# Design review: a minibinder for a Nitrospinota flavoprotein

The binder covers a patch of strands, loops and helices on a flavoprotein from a Nitrospinota bacterium, where nonpolar side chains lie among charged ones.

Target sequence: MGKIAWGITGAGHFLRESLEIYRAIAPGRADLFVSQAGIEVLKMYSLAVPDGAVCDKSASTTACRAFSSGAYDVFVVAPATSNSVAKFALGISDCMMSTLFAQCGKSRTPIIVLPSDAEESMDSMGATKPVKIYPRFVDLENVEKLKRFDGVSVAFSTAELKEMLAPHLAKRK

Starting binder sequence: SIEELVDSLLESRQFNIASDIIDEAYFAAKRKDKDEETEDMKFVRRLFVKLYAYKQEAYRRRD

Folding the sequences together gives this model.
């Protein structure tokens, strides 16, 4: 019976909602990985980095070993920045998050990605005020590329993400 | 119906086509009403979950 691996990258869109879902997971059922940019965006949004989070550059080798040994049933990257999505789509593995993404392909660990930049125009709740966001066409194309990856599923809302996760949470019984 | 089409595609493991149809339905529903709890959005989410379950099962069986 495996755990959930949860990656947070440096996007504000979906950040609060993603943390709410993560925090509702029973203790010991999920491990959290936060990118360097994710730490900065959490600060910007006045959100604490959850206790026990693995932060960028300190534990990638250990985390990869846990993935290959079957510790995780699923790897969730939520929110995933357009930069992270681009690295995933191109097979670049130059940081903790992109290295873990690549390791999941090698270990046959399913991945769910919640991209922050998935529509031509979007409403978001910025750090302090509502904002309108206009993702570039290349950002949308990279999301489409990820949809074609074996073992990768893309959610377009936190409501969809919650429902995709429900079977993994029910596995405890 | 779209659900019957999706079911057929999933049974034949045509996941990319199913995904495209479901995503188009999602964004069409969102253009009508951004509320995530409309009946159209709930229906599309059920299709997403079904697709995810089929993909995960297929991925697990590759061994």
């Amino acid at each position: 019976m495996g755990k959930i691996a949860w990656g947070i990258t440096g996007a504000g869109h979906f950040l609060r909602e993603s943390l709410e879902i993560y925090r509702a997971i029973a203790p010991g059922r999920a491990d959290l990985f936060v990118s360097q940019a994710g730490i900065e965006v959490l600060k910007m949004y006045s959100l604490a980095v959850p206790d026990g989070a693995v932060c960028d550059k300190s534990a990638s080798t250990t985390a990869c070993r846990a993935f290959s040994s079957g510790a995780y049933d699923v790897f969730v990257v939520a929110p995933a920045t357009s930069n992270s999505v681009a690295k995933f789509a191109l097979g670049i593995s130059d940081c903790m998050m992109s290295t873990l993404f690549a390791q999941c392909g090698k270990s046959r660990t399913p991945i769910i990605v919640l991209p922050s930049d998935a529509e031509e125009s979007m409403d978001s709740m910025g750090a302090t005020k509502p904002v309108k966001i206009y993702p570039r066409f290349v950002d949308l194309e990279n999301v489409e590329k990820l949809k074609r990856f074996d073992g990768v599923s893309v959610a377009f809302s936190t409501a969809e993400l919650k429902e995709m996760l429900a079977p993994h949470l029910a596995k405890r019984k | 119906s779209i659900e019957e089409l999706v079911d057929s595609l999933l049974e034949s493991r045509q996941f990319n086509i199913a995904s495209d149809i479901i995503d188009e339905a999602y964004f069409a529903a969102k253009r009508k009403d951004k509320d995530e709890e409309t009946e159209d959005m709930k229906f599309v989410r059920r299709l997403f979950v079904k697709l995810y379950a089929y993909k995960q099962e297929a991925y697990r069986r590759r061994d």

The 63-residue starting binder, the first lead, meets this surface mainly through its second and third helices. Residues numbered above 63 always belong to the target. All structures and outcomes here are computational predictions for the interface, not measurements.

## 1. N16E and Y26W

In the modelled complex, this mutant binds far less favorably than the current lead. In the lead, binder Asn16 rests against target Arg148, while Tyr26 touches Phe156 and Glu160 and hydrogen-bonds to the Phe156 backbone. The mutant has no reliable placement, so its contacts cannot explain the loss.

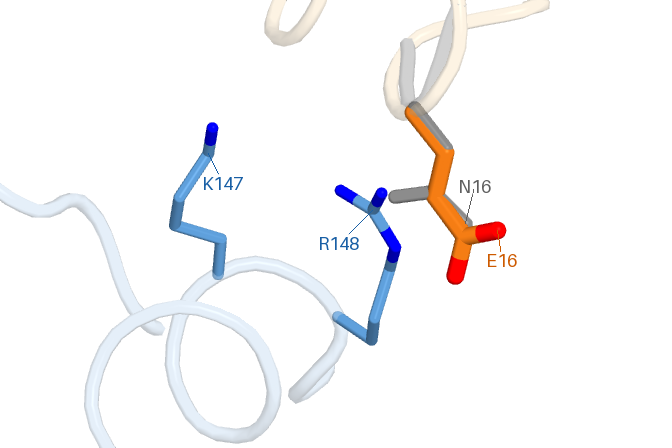
N16E overlaid on the lead's pose near target Lys147 and Arg148, with the old side chain gray, the new one orange and target residues blue. Throughout, dashed lines are the polar contacts of just the one model drawn; only those that persist from model to model count as bonds in the text.

## 2. K30R and E36W

This mutant is predicted to bind less avidly than the current lead. Binder Arg30 keeps lysine's salt bridge to target Glu119 but not its packing, and Trp36 trades a hydrogen bond to Ser157 for packing. Asp20 also loses its bridge to Lys147, so lost polar contacts may contribute.

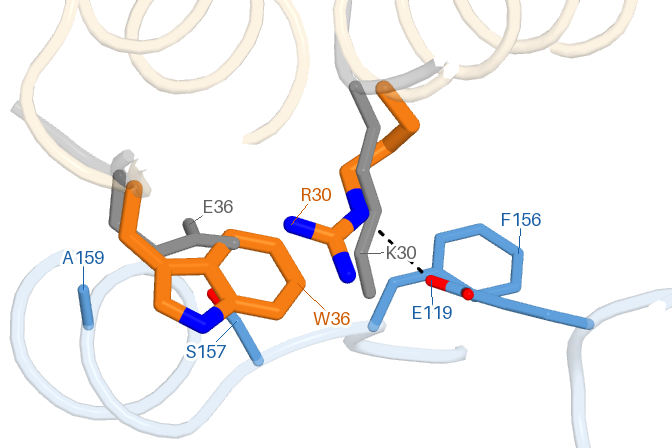
E36W and K30R with target Glu119, Phe156, Ser157 and Ala159.

## 3. Y26W and R45P

Introduce these replacements and predicted binding declines sharply. In the lead, binder Arg45 lies along target Ala159 and Glu160 and pairs with Glu163. No dependable complex emerges for the mutant. Proline removes the charge and may distort helix 3, although its effect cannot be separated from Trp26's.

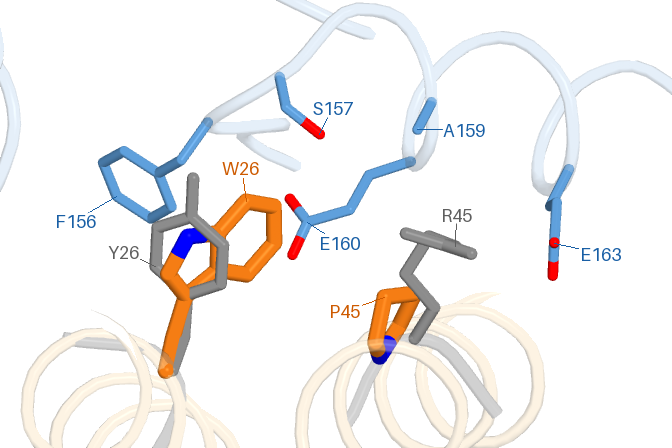
Y26W and R45P overlaid on the lead's pose near target Phe156, Glu160 and Glu163.

## 4. N16D and R62K

Computed against the current lead, the outcome is strongly negative for binding. The replacements alter binder Asn16, beside target Arg148, and Arg62, a loop residue salt-bridged to Asp150. Both new charges look complementary to those partners, yet the mutant cannot be placed with confidence and the cause stays unclear.

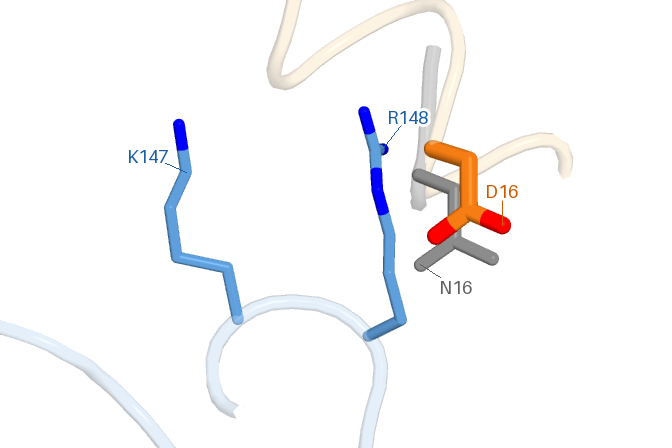
N16D with target Lys147 and Arg148.

## 5. F48Y and Y59W

In the modelled complex, this mutant binds more favorably than the current lead. Binder Tyr48 keeps phenylalanine's contacts with target Phe156 and Glu160. Trp59, late in helix 3, retains Arg108, Pro110, Asp150 and Gly151, reaches Gly105 and hydrogen-bonds to the Thr109 backbone.

Binder Lys55 gains backbone hydrogen bonds, while helix 2 loses some contacts. The larger indole plausibly fits these target loops better, though neither replacement is tested alone. Both carry forward.

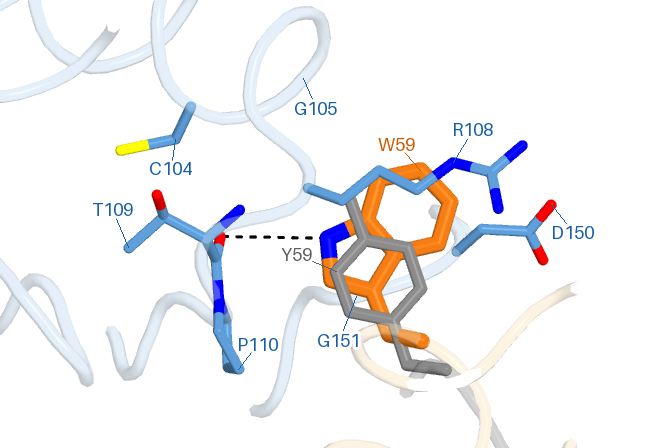
Y59W with target Gly105, Arg108, Thr109, Pro110, Asp150 and Gly151.

## 6. N16W and K30H

This mutant is expected to bind less avidly than the current lead. Binder Trp16 adds a hydrogen bond to the backbone of target Arg148, but His30 gives up the Glu119 salt bridge and Tyr48 leaves Phe156. Those losses may outweigh the gain.

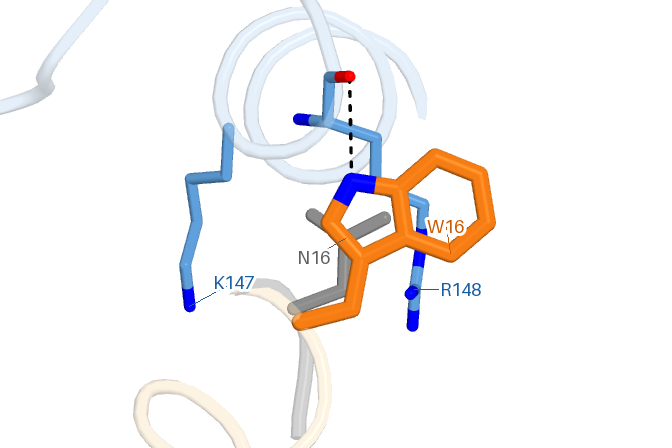
N16W with target Lys147 and Arg148.

## 7. D20Q and Y52F

Make these replacements and the prediction is a large decline in binding. In the lead, binder Asp20 pairs with target Arg148, while Tyr52 sits against Ile112, Ser153 and Met164 and hydrogen-bonds to His168. The mutant lacks both the charge and the hydroxyl, and without a trustworthy pose neither loss can be singled out.

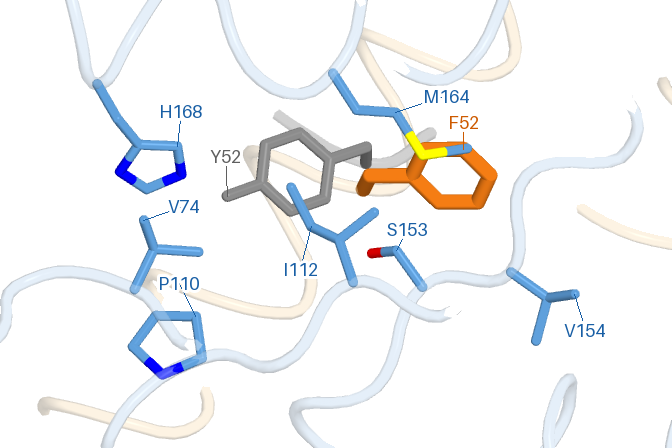
Y52F with target Val74, Ile112, Ser153, Met164 and His168.

## 8. F27Y and Q56S

Against the current lead, the computed outcome is positive for binding. Binder position 27 has no stable target contact in either design, and Ser56 touches target Pro110 as glutamine does. The contacts do not explain the gain. Both replacements carry forward.

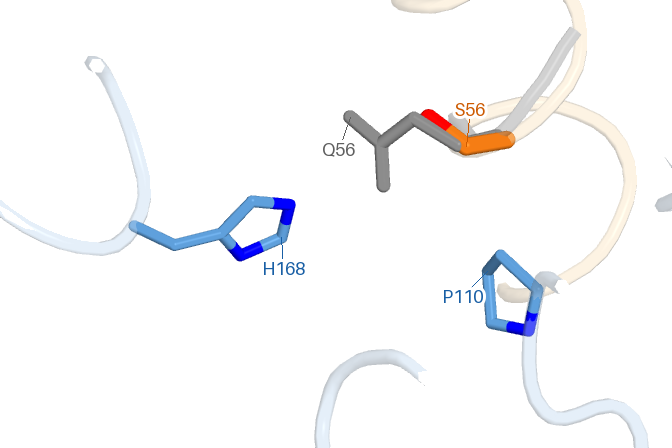
Q56S with target Pro110 and His168.

## 9. Y48L and Y52F

Modelled with the target, this mutant binds more favorably than the current lead. Binder Tyr48 touches only target Glu160, whereas Leu48 also reaches Phe156 and Met164. Phe52 gives up the His168 hydrogen bond and adds Val74. Tyr26 gains contact with Phe156, and Arg45 switches its salt bridge from Glu163 to Glu160.

Nonpolar side chains appear to suit this largely hydrophobic patch, and both carry forward. Phe52 is tolerated here, which casts suspicion on D20Q in mutant 7, although the backgrounds differ.

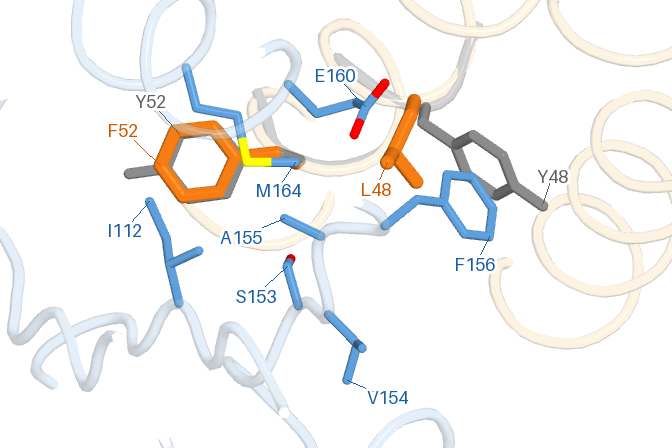
Y52F and Y48L with target Ile112, Ser153, Phe156, Glu160 and Met164.

## 10. N16H and D63T

This mutant is predicted to bind less avidly than the current lead. Binder His16 adds a hydrogen bond to the target Arg148 backbone. At the binder's end, the backbone of Asp63 hydrogen-bonds to Arg108, which Thr63 only grazes. That weakened contact may account for the decline.

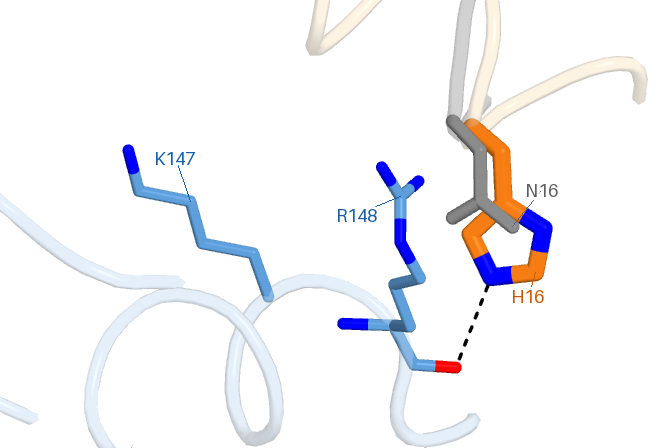
N16H with target Lys147 and Arg148.

## 11. D7N and D40A

Introduce this pair and predicted binding declines. Neither binder position, in helices 1 and 3 respectively, holds a target contact before or after. However, Tyr26 and Leu48 both lose target Phe156, suggesting an indirect shift in how the helices sit.

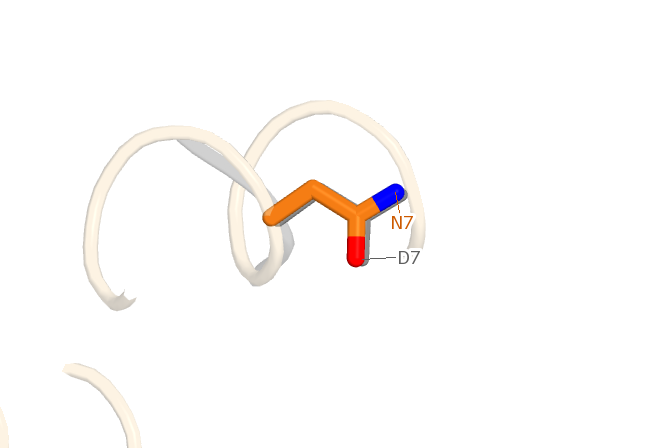
D7N, with no target residue close enough to draw.

## 12. L5A and A53E

Computed against the current lead, the outcome is essentially flat for binding. Neither the old nor the new side chains engage the target consistently, which fits the result. The lead stays unchanged.

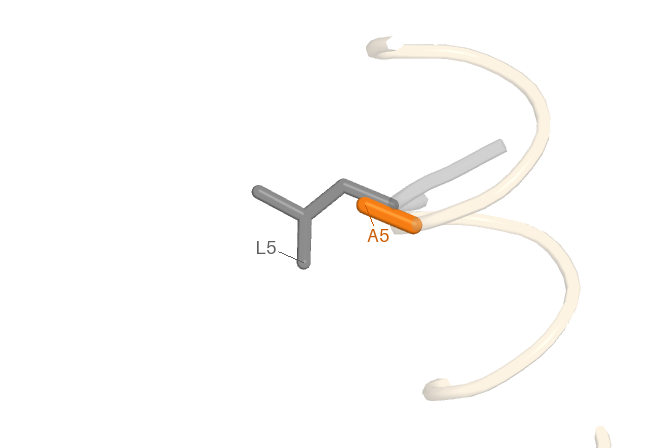
L5A, with no target residue near enough to show.

## 13. K55M and R60K

In the modelled complex, this mutant binds far less favorably than the current lead. In the lead, binder Lys55 hydrogen-bonds to the backbones of target Lys147, Phe149 and Val152, while Arg60 bonds to the Asp73 backbone and touches Pro110. The mutant finds no convincing placement. Methionine cannot donate lysine's hydrogen bonds, a plausible cause, though R60K may contribute.

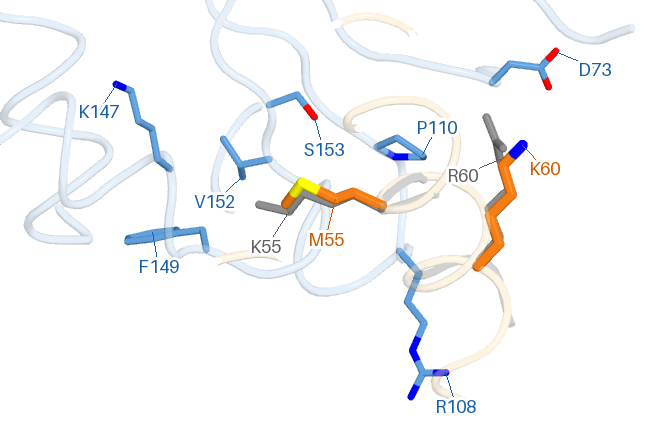
K55M and R60K overlaid on the lead's pose near target Asp73, Pro110, Lys147, Phe149 and Val152.

## 14. K30R and L48I

This mutant is expected to bind less avidly than the current lead. Binder Arg30 forms a salt bridge with target Glu119, which lysine now only brushes. Ile48 keeps Glu160 but loses Phe156 and Met164. Since isoleucine is also hydrophobic, its branching nearer the backbone may be the poorer fit.

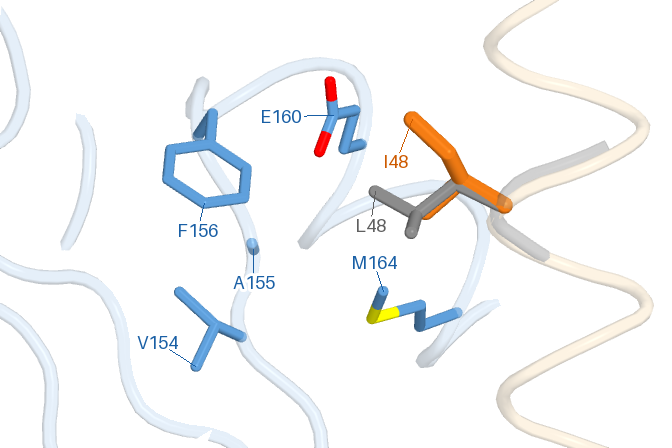
L48I with target Phe156, Glu160 and Met164.

## 15. E36Y and L48T

Make these replacements and computed binding falls. Binder Tyr36 settles against target Ser157, which glutamate scarcely reaches. Thr48, branched like isoleucine, also loses Phe156 and Met164, and Tyr26 leaves Phe156. Thinner hydrophobic packing is again the likely cost.

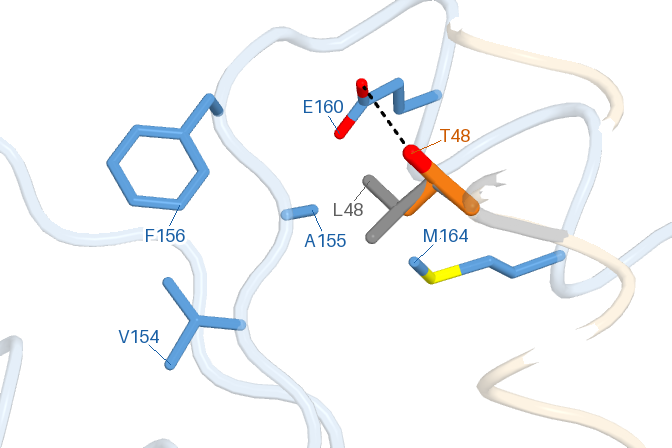
L48T with target Phe156, Glu160 and Met164.

## 16. Y26W and K30P

Against the current lead, the computed outcome is negative for binding. Binder Trp26 still lies against target Glu119 and Phe156 but lacks tyrosine's hydrogen bond to Glu119. Pro30 loses a marginal Glu119 contact and may strain helix 2. Either could be responsible.

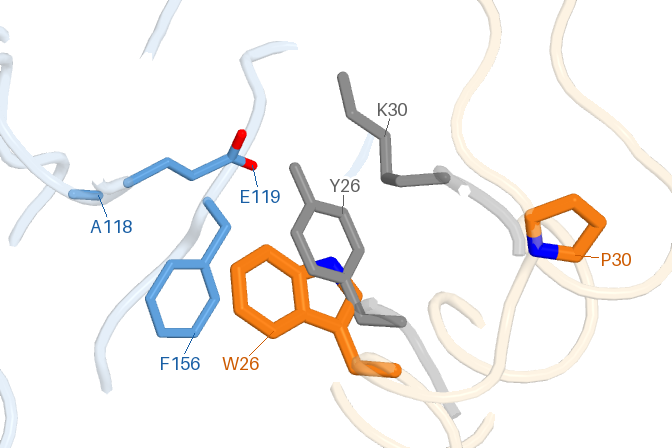
Y26W and K30P with target Ala118, Glu119 and Phe156.

## 17. S12A and W59F

Modelled with the target, this mutant binds far less favorably than the current lead. Binder Ser12 makes no lasting target contact, whereas Trp59 spans target Gly105, Arg108, Thr109, Pro110, Asp150 and Gly151. The smaller ring is the likelier cause, but there is no reliable mutant pose to confirm it.

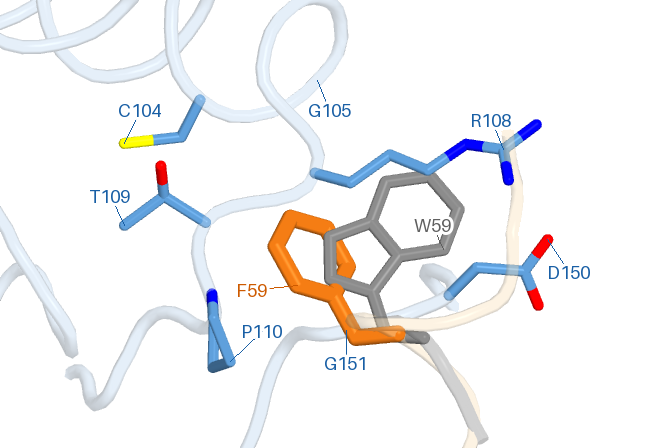
W59F overlaid on the lead's pose near target Gly105, Arg108, Pro110 and Asp150.

## 18. Y26M and R62H

This mutant is predicted to bind less avidly than the current lead. Binder Met26 keeps target Phe156 but loses Glu119. His62 still contacts Arg108 but lacks arginine's salt bridge to Asp150. Each replacement removes a polar interaction with an acidic residue, which may explain the decline.

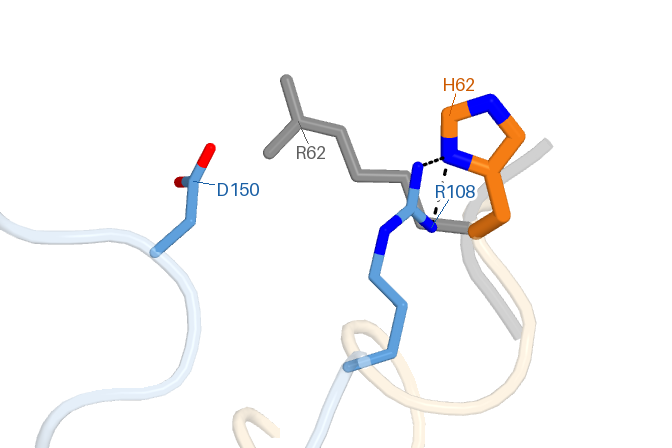
R62H with target Arg108 and Asp150.

## What this target wants from a binder

The best design is mutant 9, carrying F27Y, F48L, Y52F, Q56S and Y59W relative to the start. It is predicted to bind far better than the starting binder, with a confidently modelled interface.

Final binder sequence: SIEELVDSLLESRQFNIASDIIDEAYYAAKRKDKDEETEDMKFVRRLLVKLFAYKSEAWRRRD

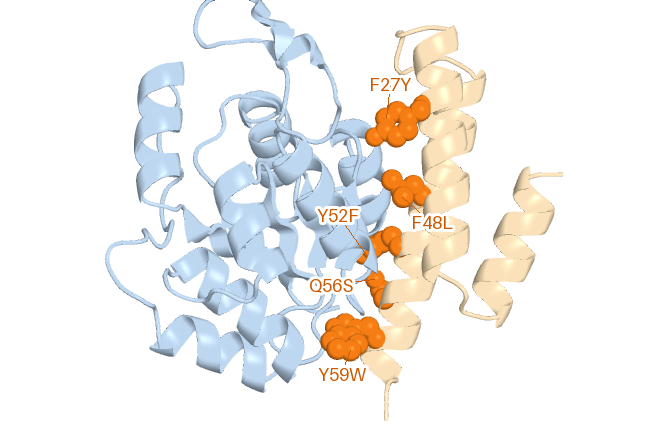
The final complex, with the target pale blue, the binder pale orange and side chains that differ from the start as orange spheres.

The predictions favor an interface built on binder helix 3: leucine at 48 against target Phe156 and Met164, phenylalanine at 52 against Val74 and Ile112, and tryptophan at 59 across the loops around Pro110 and Gly151. Serine suffices at 56. Because replacements come in pairs, these individual preferences remain inferences.

Around that core, the favored design keeps its polar contacts. Binder Lys55 and Arg60 donate hydrogen bonds to the target backbone, Tyr26 bonds to Glu119, and the Asp63 backbone bonds to Arg108. Binder Asp20, Asp23, Arg45 and Arg62 pair with target Arg148, Lys147, Glu160 and Asp150, respectively.

The predictions disfavor mutants with isoleucine or threonine at 48, a smaller ring at 59, methionine at 55 or proline in the contacting helices. Every mutant that replaces Asn16, Tyr26 or Lys30 also fares worse, even when it gains a hydrogen bond or salt bridge. The models favor preserving the hydrophobic packing and its polar surroundings over adding a single contact at the edge.